Biochemist: The target is bacterial guanyl-specific ribonuclease Sa, and the site mixes charged arginines with greasy side chains and exposed backbone. How does a nanobody satisfy all three?

The target sequence is: MRGDDRRGDAYPAFLPREAHDVLRRIAAGGPFDHRQDGSTFQNRENRLPKQPRGYYREYTVETPGSDDRGARRIVTGGDPPREYFYSDDHYRSFRRFDLAEGASR

The starting nanobody is: QVQLVESGGGLVQAGGSLRLSCAASGRTSIFYAMGWFRQAPGKEREIVGAIDDFNGNTYYADSVRGRVTISRDYAQNTVYLQMNSLKPEDTAVYYCAATPLIIPLSSLSPSKIDYWGQGTQVTVSS

This is the structural model for those sequences.
Amino acid sequence: MRGDDRRGDAYPAFLPREAHDVLRRIAAGGPFDHRQDGSTFQNRENRLPKQPRGYYREYTVETPGSDDRGARRIVTGGDPPREYFYSDDHYRSFRRFDLAEGASR
Amino acid sequence: QVQLVESGGGLVQAGGSLRLSCAASGRTSIFYAMGWFRQAPGKEREIVGAIDDFNGNTYYADSVRGRVTISRDYAQNTVYLQMNSLKPEDTAVYYCAATPLIIPLSSLSPSKIDYWGQGTQVTVSS
């Protein structure tokens, strides 16, 4: 029994499970729950490497119990996405990650 | 799946030089920073310096500033620590470190490091 070796097993342990749903929706092209999802992340504070406008896109990761968007975000780079970053402090810091290739599982 | 392997440690006279190497293997494409920490007997592990993957910017702790240089060989996926003018207080186990966490290098601490090497002993005799 490989469990969920398709896409669920590819997620880094530091991601909250709410991020898994967002990553699946990004791969599917939507739908998303917030109007800001999929919009350009401007990277105005240069926390990430400088890239052309539109290269980075932002997505909300749900914070359970919060009545606003909270501070959790995924940022992708490239189209289709080839870089992934997670922030749990509203873009003040990021953790870089990738997704495992399905072929190895 | 990530492995960091240090080499180059040993015994050296005060005032001497030593170069440490850290070969990284596995899924290293997610690293934001690599660097070096050290732990002397009875002390907490502390940063020596770090280099980022984005621009090659470096950070050095005050205790070693001006005496060490971190460099990277992308082709061999290896990070170096060149240490000069070594002092007995530099005696420690030196650890290679890597993290995907993107924060100012000066804010790195052991708790923010995801991957560690096994460590290599540096002993500076007086």

Structural biologist: Initially, its CDR3 loop pairs backbone to backbone with target Phe94 and Arg96, with salt bridges nearby. Every structure and binding verdict here comes from computation, not experiment. Numbering is sequential along each chain, without an antibody scheme. Mutations are always in the nanobody, and each design is compared with the template, the best design so far.

Biochemist: What happens with p.Phe31Tyr + p.Phe54Met + p.Thr99Asn + p.Pro100Ala?

Structural biologist: Phe31 hydrogen-bonds through backbone to target Arg96, CDR2's Phe54 rests on Pro49, and Thr99 grazes Arg95. Pro100 packs against both arginines and pairs with Arg96's backbone. Computed binding falls sharply, and no reliable pose emerges. Losing proline's rigidity may loosen CDR3, but any of the four could be responsible.

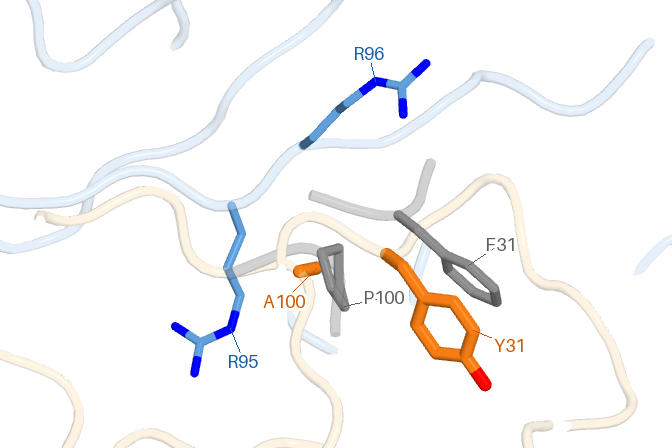
The site of p.Pro100Ala + p.Phe31Tyr near target Arg95 and Arg96, with old side chains gray, new ones orange and target residues blue. Only one of the repeated predictions is pictured each time, with dashes for its possible hydrogen bonds; the text follows the consensus of the predictions, so the two can differ.

Biochemist: And p.Phe54Tyr + p.Leu101Ser + p.Asp114Asn?

Structural biologist: Phe54 covers target Pro49, while Leu101 lies against Arg95 and Asp114 forms a salt bridge with it. The predicted effect is strongly negative, with the placement uncertain. Serine is small and asparagine neutral, so Arg95 plausibly loses both its packing and its countercharge.

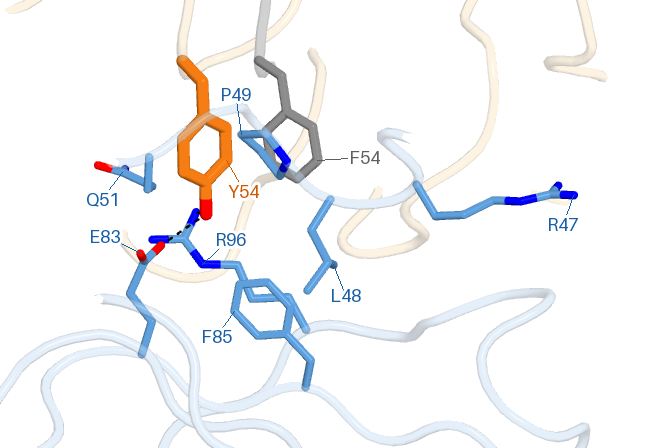
The p.Phe54Tyr mutation near target Leu48, Pro49 and Phe85.

Biochemist: How about p.Arg27Gly + p.Phe54Leu + p.Thr99His + p.Ile103Gln?

Structural biologist: Arg27 makes a salt bridge with target Asp98, and Phe54 meets Pro49. Thr99 and Ile103 just brush Arg95 and Ser93, respectively. Computed binding drops a long way. With no trustworthy pose, I cannot separate the lost charge and ring from the other changes.

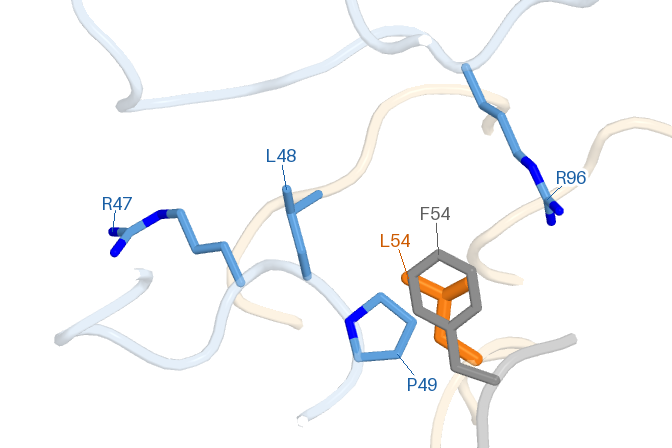
The p.Phe54Leu mutation beside target Arg47, Leu48 and Pro49.

Biochemist: What does p.Ser29Asp + p.Ile30Arg + p.Leu101Ile do?

Structural biologist: In CDR1, Ser29 has a backbone hydrogen bond to target Arg96, and Ile30 packs against Phe97 and Asp98. Leu101 leans on Arg95. Computed binding goes up, making this the template.

Asp29 has no steady partner, Arg30 takes over the Asp98 salt bridge from nanobody Arg27, and Ile101 stays on Arg95. Nanobody Phe31 and Asp53 lose their bonds to Arg96, but Ile102 gains packing on target Arg47 and Leu48, and Ile103 on Ser93. A better-seated CDR3 may outweigh the losses.

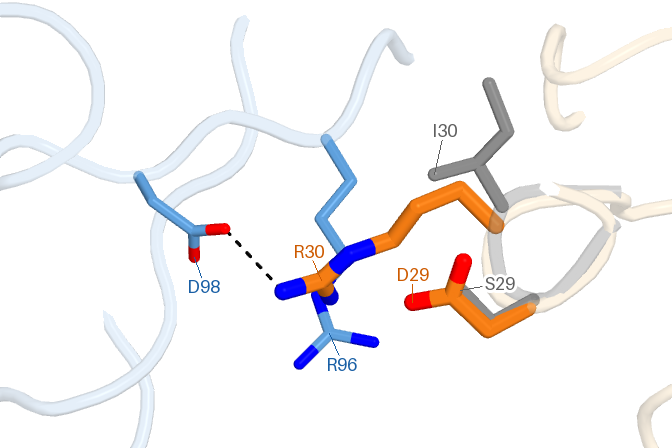
The p.Ile30Arg + p.Ser29Asp mutations near target Arg96 and Asp98, with the old binder laid onto the new pose.

Biochemist: Then p.Arg30Leu + p.Ser107Gln?

Structural biologist: Arg30 pairs with target Asp98, and Ser107 has no stable contact. The predicted effect is negative. Leu30 packs on Arg96, Phe97 and Asp98, while Gln107 stays free. Nanobody Arg27 regains its salt bridge, but nanobody Asp29 now sits near Asp98, and that repulsion may contribute.

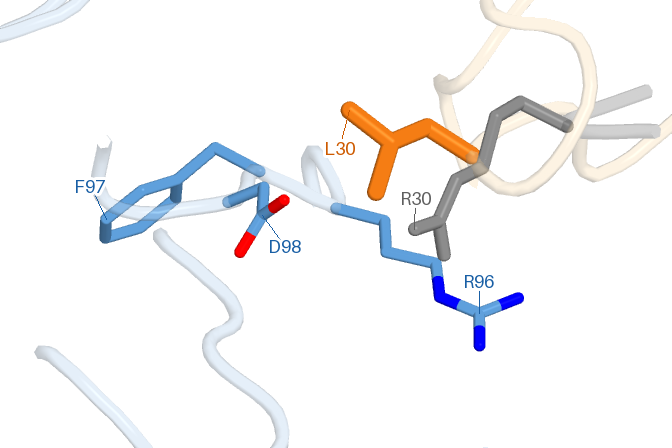
The p.Arg30Leu mutation with target Arg96, Phe97 and Asp98.

Biochemist: What about p.Ile101Phe + p.Ile102Lys + p.Asp114Asn?

Structural biologist: Ile101 and Asp114 both engage target Arg95. Ile102 nestles among Arg47, Leu48, Phe85 and Phe94, hydrogen-bonding backbone to backbone with Phe94. Computed binding plunges, leaving no dependable pose. Lysine would bring positive charge into a greasy patch edged by arginine, one likely cost among several.

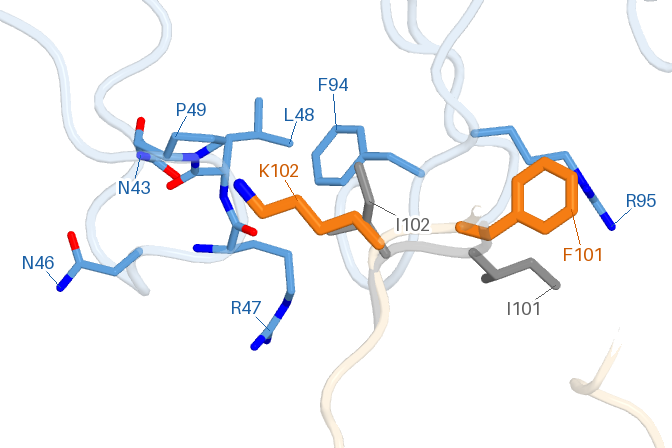
The p.Ile102Lys + p.Ile101Phe variant laid onto the template's pose, near target Arg47, Leu48, Phe94 and Arg95.

Biochemist: And p.Arg30Trp + p.Ile102Val + p.Asp114Gln?

Structural biologist: Arg30 and Asp114 form salt bridges with target Asp98 and Arg95, respectively, and Ile102 fills the greasy patch. The predicted effect is heavily negative, and the docking is unresolved. Neither bridge can survive, and valine, a carbon shorter, may underfill the patch.

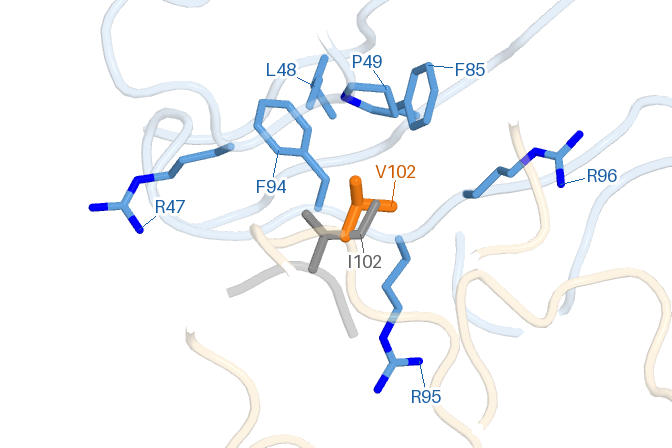
The p.Ile102Val mutation among target Leu48, Phe85 and Phe94.

Biochemist: Where does p.Ile101Gln + p.Ile102Tyr + p.Ile103Asn + p.Pro104Asp lead?

Structural biologist: These CDR3 residues pack, in order, on target Arg95, the greasy patch, Ser93 and Arg47. Computed binding goes far down, without a credible pose. Making the whole stretch more polar probably weakens its tendency to leave water and settle on the target.

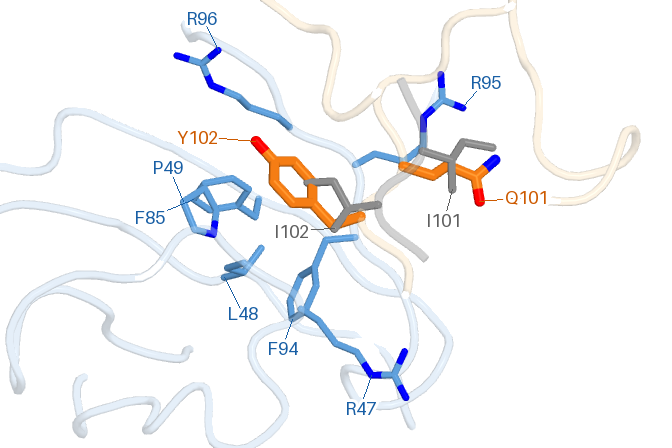
The p.Ile102Tyr + p.Ile101Gln mutations near target Phe85, Phe94 and Arg95.

Biochemist: How does p.Phe54Asp + p.Pro100Tyr + p.Ile102Glu + p.Asp114Phe fare?

Structural biologist: Phe54 now covers target Leu48 and Pro49, and Pro100 skims Phe94 and Arg95. Ile102 occupies the patch, and Asp114 pairs with Arg95. The predicted effect is severely negative, with no convincing pose. Acids might seem suited to an arginine-rich site, but these replace hydrophobic contacts, where shedding water is probably costly.

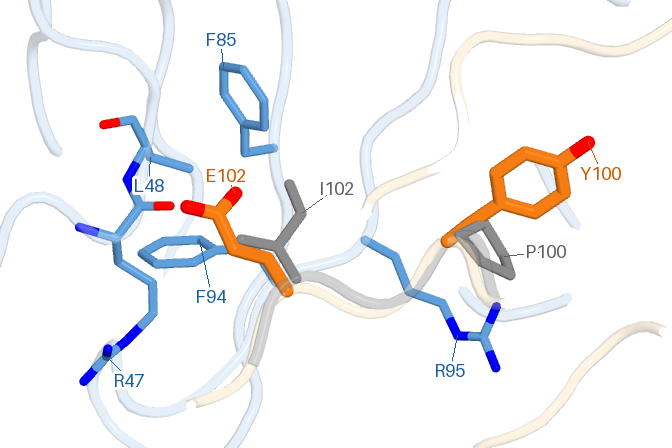
The p.Ile102Glu + p.Pro100Tyr variant laid onto the template's pose, near target Leu48, Phe85, Phe94 and Arg95.

Biochemist: What of p.Arg30Trp + p.Phe54Leu + p.Ile101Tyr + p.Ile102Met?

Structural biologist: Arg30 pairs with target Asp98, Phe54 covers Leu48 and Pro49, Ile101 meets Arg95, and Ile102 sits in the patch. Down goes computed binding, steeply, and the pose is undetermined. The replacements are all largely hydrophobic, which suggests that greasiness without the fitting shape is insufficient.

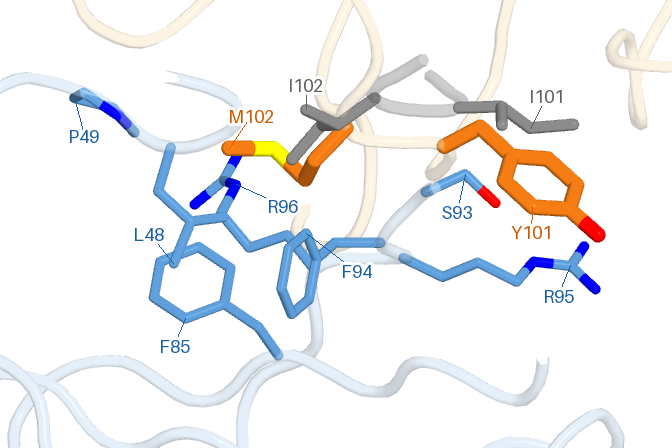
The p.Ile102Met + p.Ile101Tyr mutations near target Phe85, Phe94 and Arg95.

Biochemist: And p.Phe54Arg + p.Pro100Ala + p.Ile103Met + p.Asp114Phe?

Structural biologist: Phe54 lies on target Leu48 and Pro49, and Ile103 on Ser93. Pro100 grazes Phe94 and Arg95, the partner of Asp114. A large negative effect is predicted, with no secure placement. Adding positive charge while removing an acid seems ill suited to these target arginines.

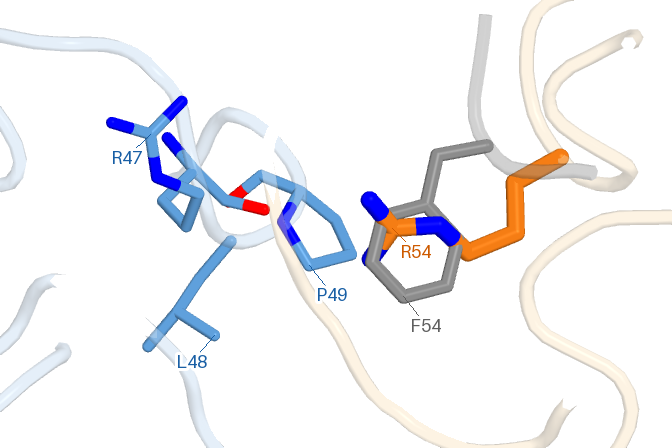
The p.Phe54Arg variant laid onto the template's pose, beside target Arg47, Leu48 and Pro49.

Biochemist: What happens with p.Pro100Ser + p.Ile103Val?

Structural biologist: Pro100 only skims target Phe94 and Arg95, and Ile103 packs on Ser93. Computed binding goes down sharply, and no pose is reliable. Such modest contacts do not explain a loss that large, though the loop's shape may change.

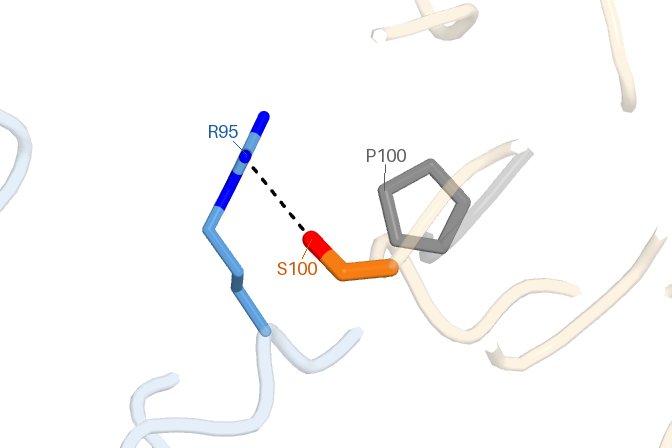
The p.Pro100Ser mutation near target Arg95.

Biochemist: How about p.Arg30Glu + p.Asn55Tyr + p.Pro100Arg + p.Pro104Asn?

Structural biologist: Arg30 pairs with target Asp98, and Asn55 in CDR2 has no steady partner. Pro100 skims Phe94 and Arg95, while Pro104 rests on Arg47. The predicted effect is positive, and this becomes the template.

Tyr55 packs against target Asn46 and Lys50 and hydrogen-bonds to the backbone of Leu48 and Lys50. Meanwhile Glu30 loses the salt bridge, Arg100 sits near the like-charged Arg95, and Asn104 just brushes Arg47. Tyrosine's new foothold is the likeliest gain, although it is not tested alone. Evidently neither proline nor that bridge is indispensable.

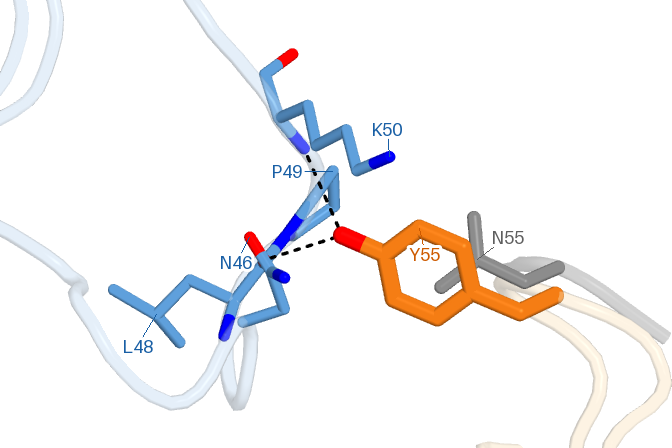
The p.Asn55Tyr mutation against target Asn46, Leu48, Pro49 and Lys50.

Biochemist: Then p.Phe54Trp + p.Tyr55Gln + p.Ile101Leu + p.Ile102Met?

Structural biologist: Phe54 covers target Leu48 and Pro49, Tyr55 grips that loop's backbone, Ile101 meets Arg95, and Ile102 fills the patch. Computed binding falls greatly. Trp54 keeps only Pro49, and Gln55 merely grazes Lys50. Leu101 packs on Ser93 and Arg95, while Met102 retains its contacts except Arg47. The weakened hold on the target loop around Leu48 probably explains the fall.

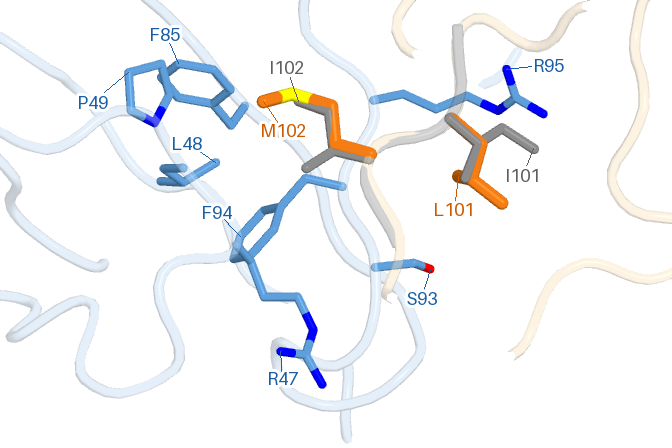
The p.Ile102Met + p.Ile101Leu mutations near target Leu48, Phe85, Phe94 and Arg95.

Biochemist: What does p.Phe54Ile + p.Arg100Pro + p.Ile102Tyr + p.Asp114Asn do?

Structural biologist: Phe54 and Ile102 pack on either side of the CDR2 and CDR3 junction with the target, both touching its Leu48. Arg100 lies near target Arg95, which Asp114 bridges. The predicted effect is strongly negative, and the pose is uncertain. Any relief of repulsion is presumably outweighed by disturbed packing and the lost bridge.

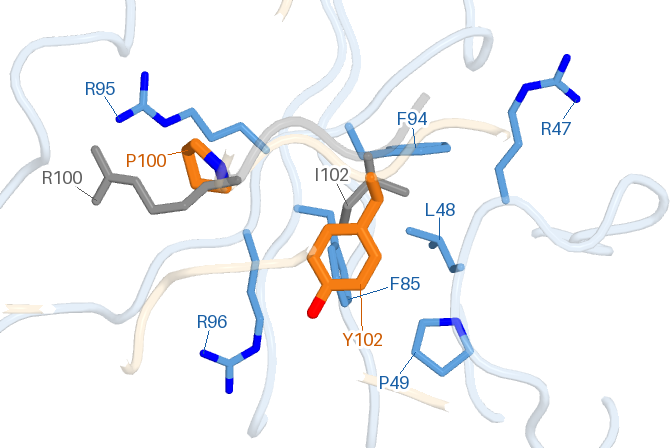
The p.Ile102Tyr + p.Arg100Pro mutations near target Phe85, Phe94 and Arg95.

Biochemist: And p.Phe54Tyr + p.Asn104Lys?

Structural biologist: Phe54 packs on target Leu48 and Pro49, and Asn104 lightly touches Arg47. Computed binding rises, so both mutations enter the template. Tyr54 preserves the ring's packing, and Lys104 brushes Arg47 and Arg92. These contacts do not explain the gain. They do suggest that the earlier loss with p.Phe54Tyr came from its companion mutations or its different background.

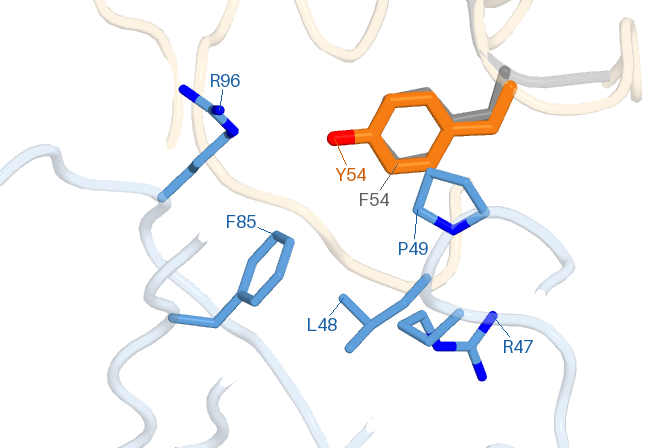
The p.Phe54Tyr mutation beside target Leu48 and Pro49.

Biochemist: What about p.Tyr32Gly + p.Lys104Arg?

Structural biologist: Tyr32 in CDR1 grazes target Arg47, and Lys104 grazes Arg47 and Arg92. The predicted effect is negative and large, with no trustworthy pose. Those light contacts hardly account for it. Perhaps Tyr32 supports the nanobody's own loops, as glycine could not.

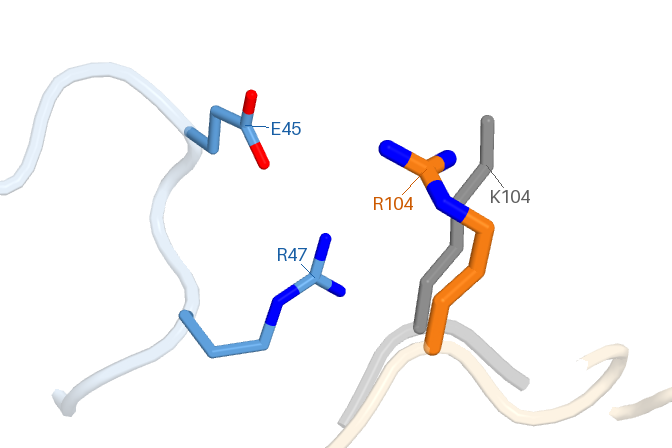
The p.Lys104Arg mutation near target Glu45 and Arg47.

Biochemist: And p.Tyr55Phe + p.Ile101Thr?

Structural biologist: Tyr55 packs on target Asn46 and Pro49 and hydrogen-bonds to the backbone of Leu48 and Lys50. Ile101 leans on Arg95. Computed binding drops steeply. Thr101 still packs on Arg95, but Phe55 loses the hydrogen bonds and only skims the loop. That points to the missing hydroxyl, though threonine may share the blame.

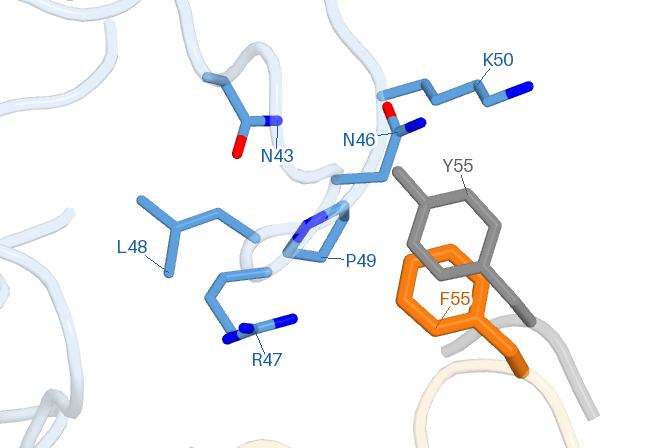
The p.Tyr55Phe mutation near target Asn46, Leu48, Pro49 and Lys50.

Biochemist: Which design comes out best overall?

Structural biologist: The template carrying p.Ser29Asp + p.Ile30Glu + p.Phe54Tyr + p.Asn55Tyr + p.Pro100Arg + p.Leu101Ile + p.Pro104Lys. Its computed binding is far above the starting design's, and its interface is predicted with confidence.

Its sequence is: QVQLVESGGGLVQAGGSLRLSCAASGRTDEFYAMGWFRQAPGKEREIVGAIDDYYGNTYYADSVRGRVTISRDYAQNTVYLQMNSLKPEDTAVYYCAATRIIIKLSSLSPSKIDYWGQGTQVTVSS

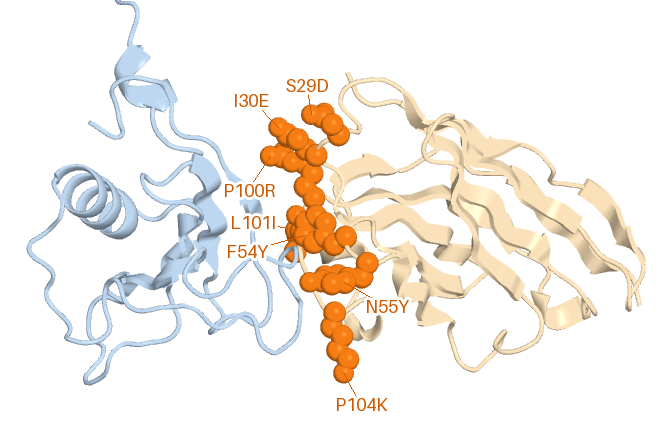
The whole final complex, with the target pale blue, the binder pale orange and side chains that differ from the start as orange spheres.

Biochemist: So what does this target want from a binder?

Structural biologist: The predictions favor a hydrophobic CDR3 with Ile102 at its center, packed among target Arg47, Leu48, Phe85 and Phe94 and paired with Phe94's backbone. Beside it, Ile101 rests on target Arg95 and Ile103 on Ser93, while the acidic Asp114 supplies Arg95's countercharge. In CDR2, they favor a phenylalanine or tyrosine ring at 54 over target Leu48 and Pro49, and tyrosine at 55, whose hydroxyl can reach the target's backbone.

CDR1's salt bridge appears optional, since nanobody Glu30 is tolerated even near the like-charged target Asp98. The predictions argue against charging or reshaping 102, neutralizing 114 and stripping the hydroxyl from 55. Every design that does so loses computed binding, although each also carries other mutations.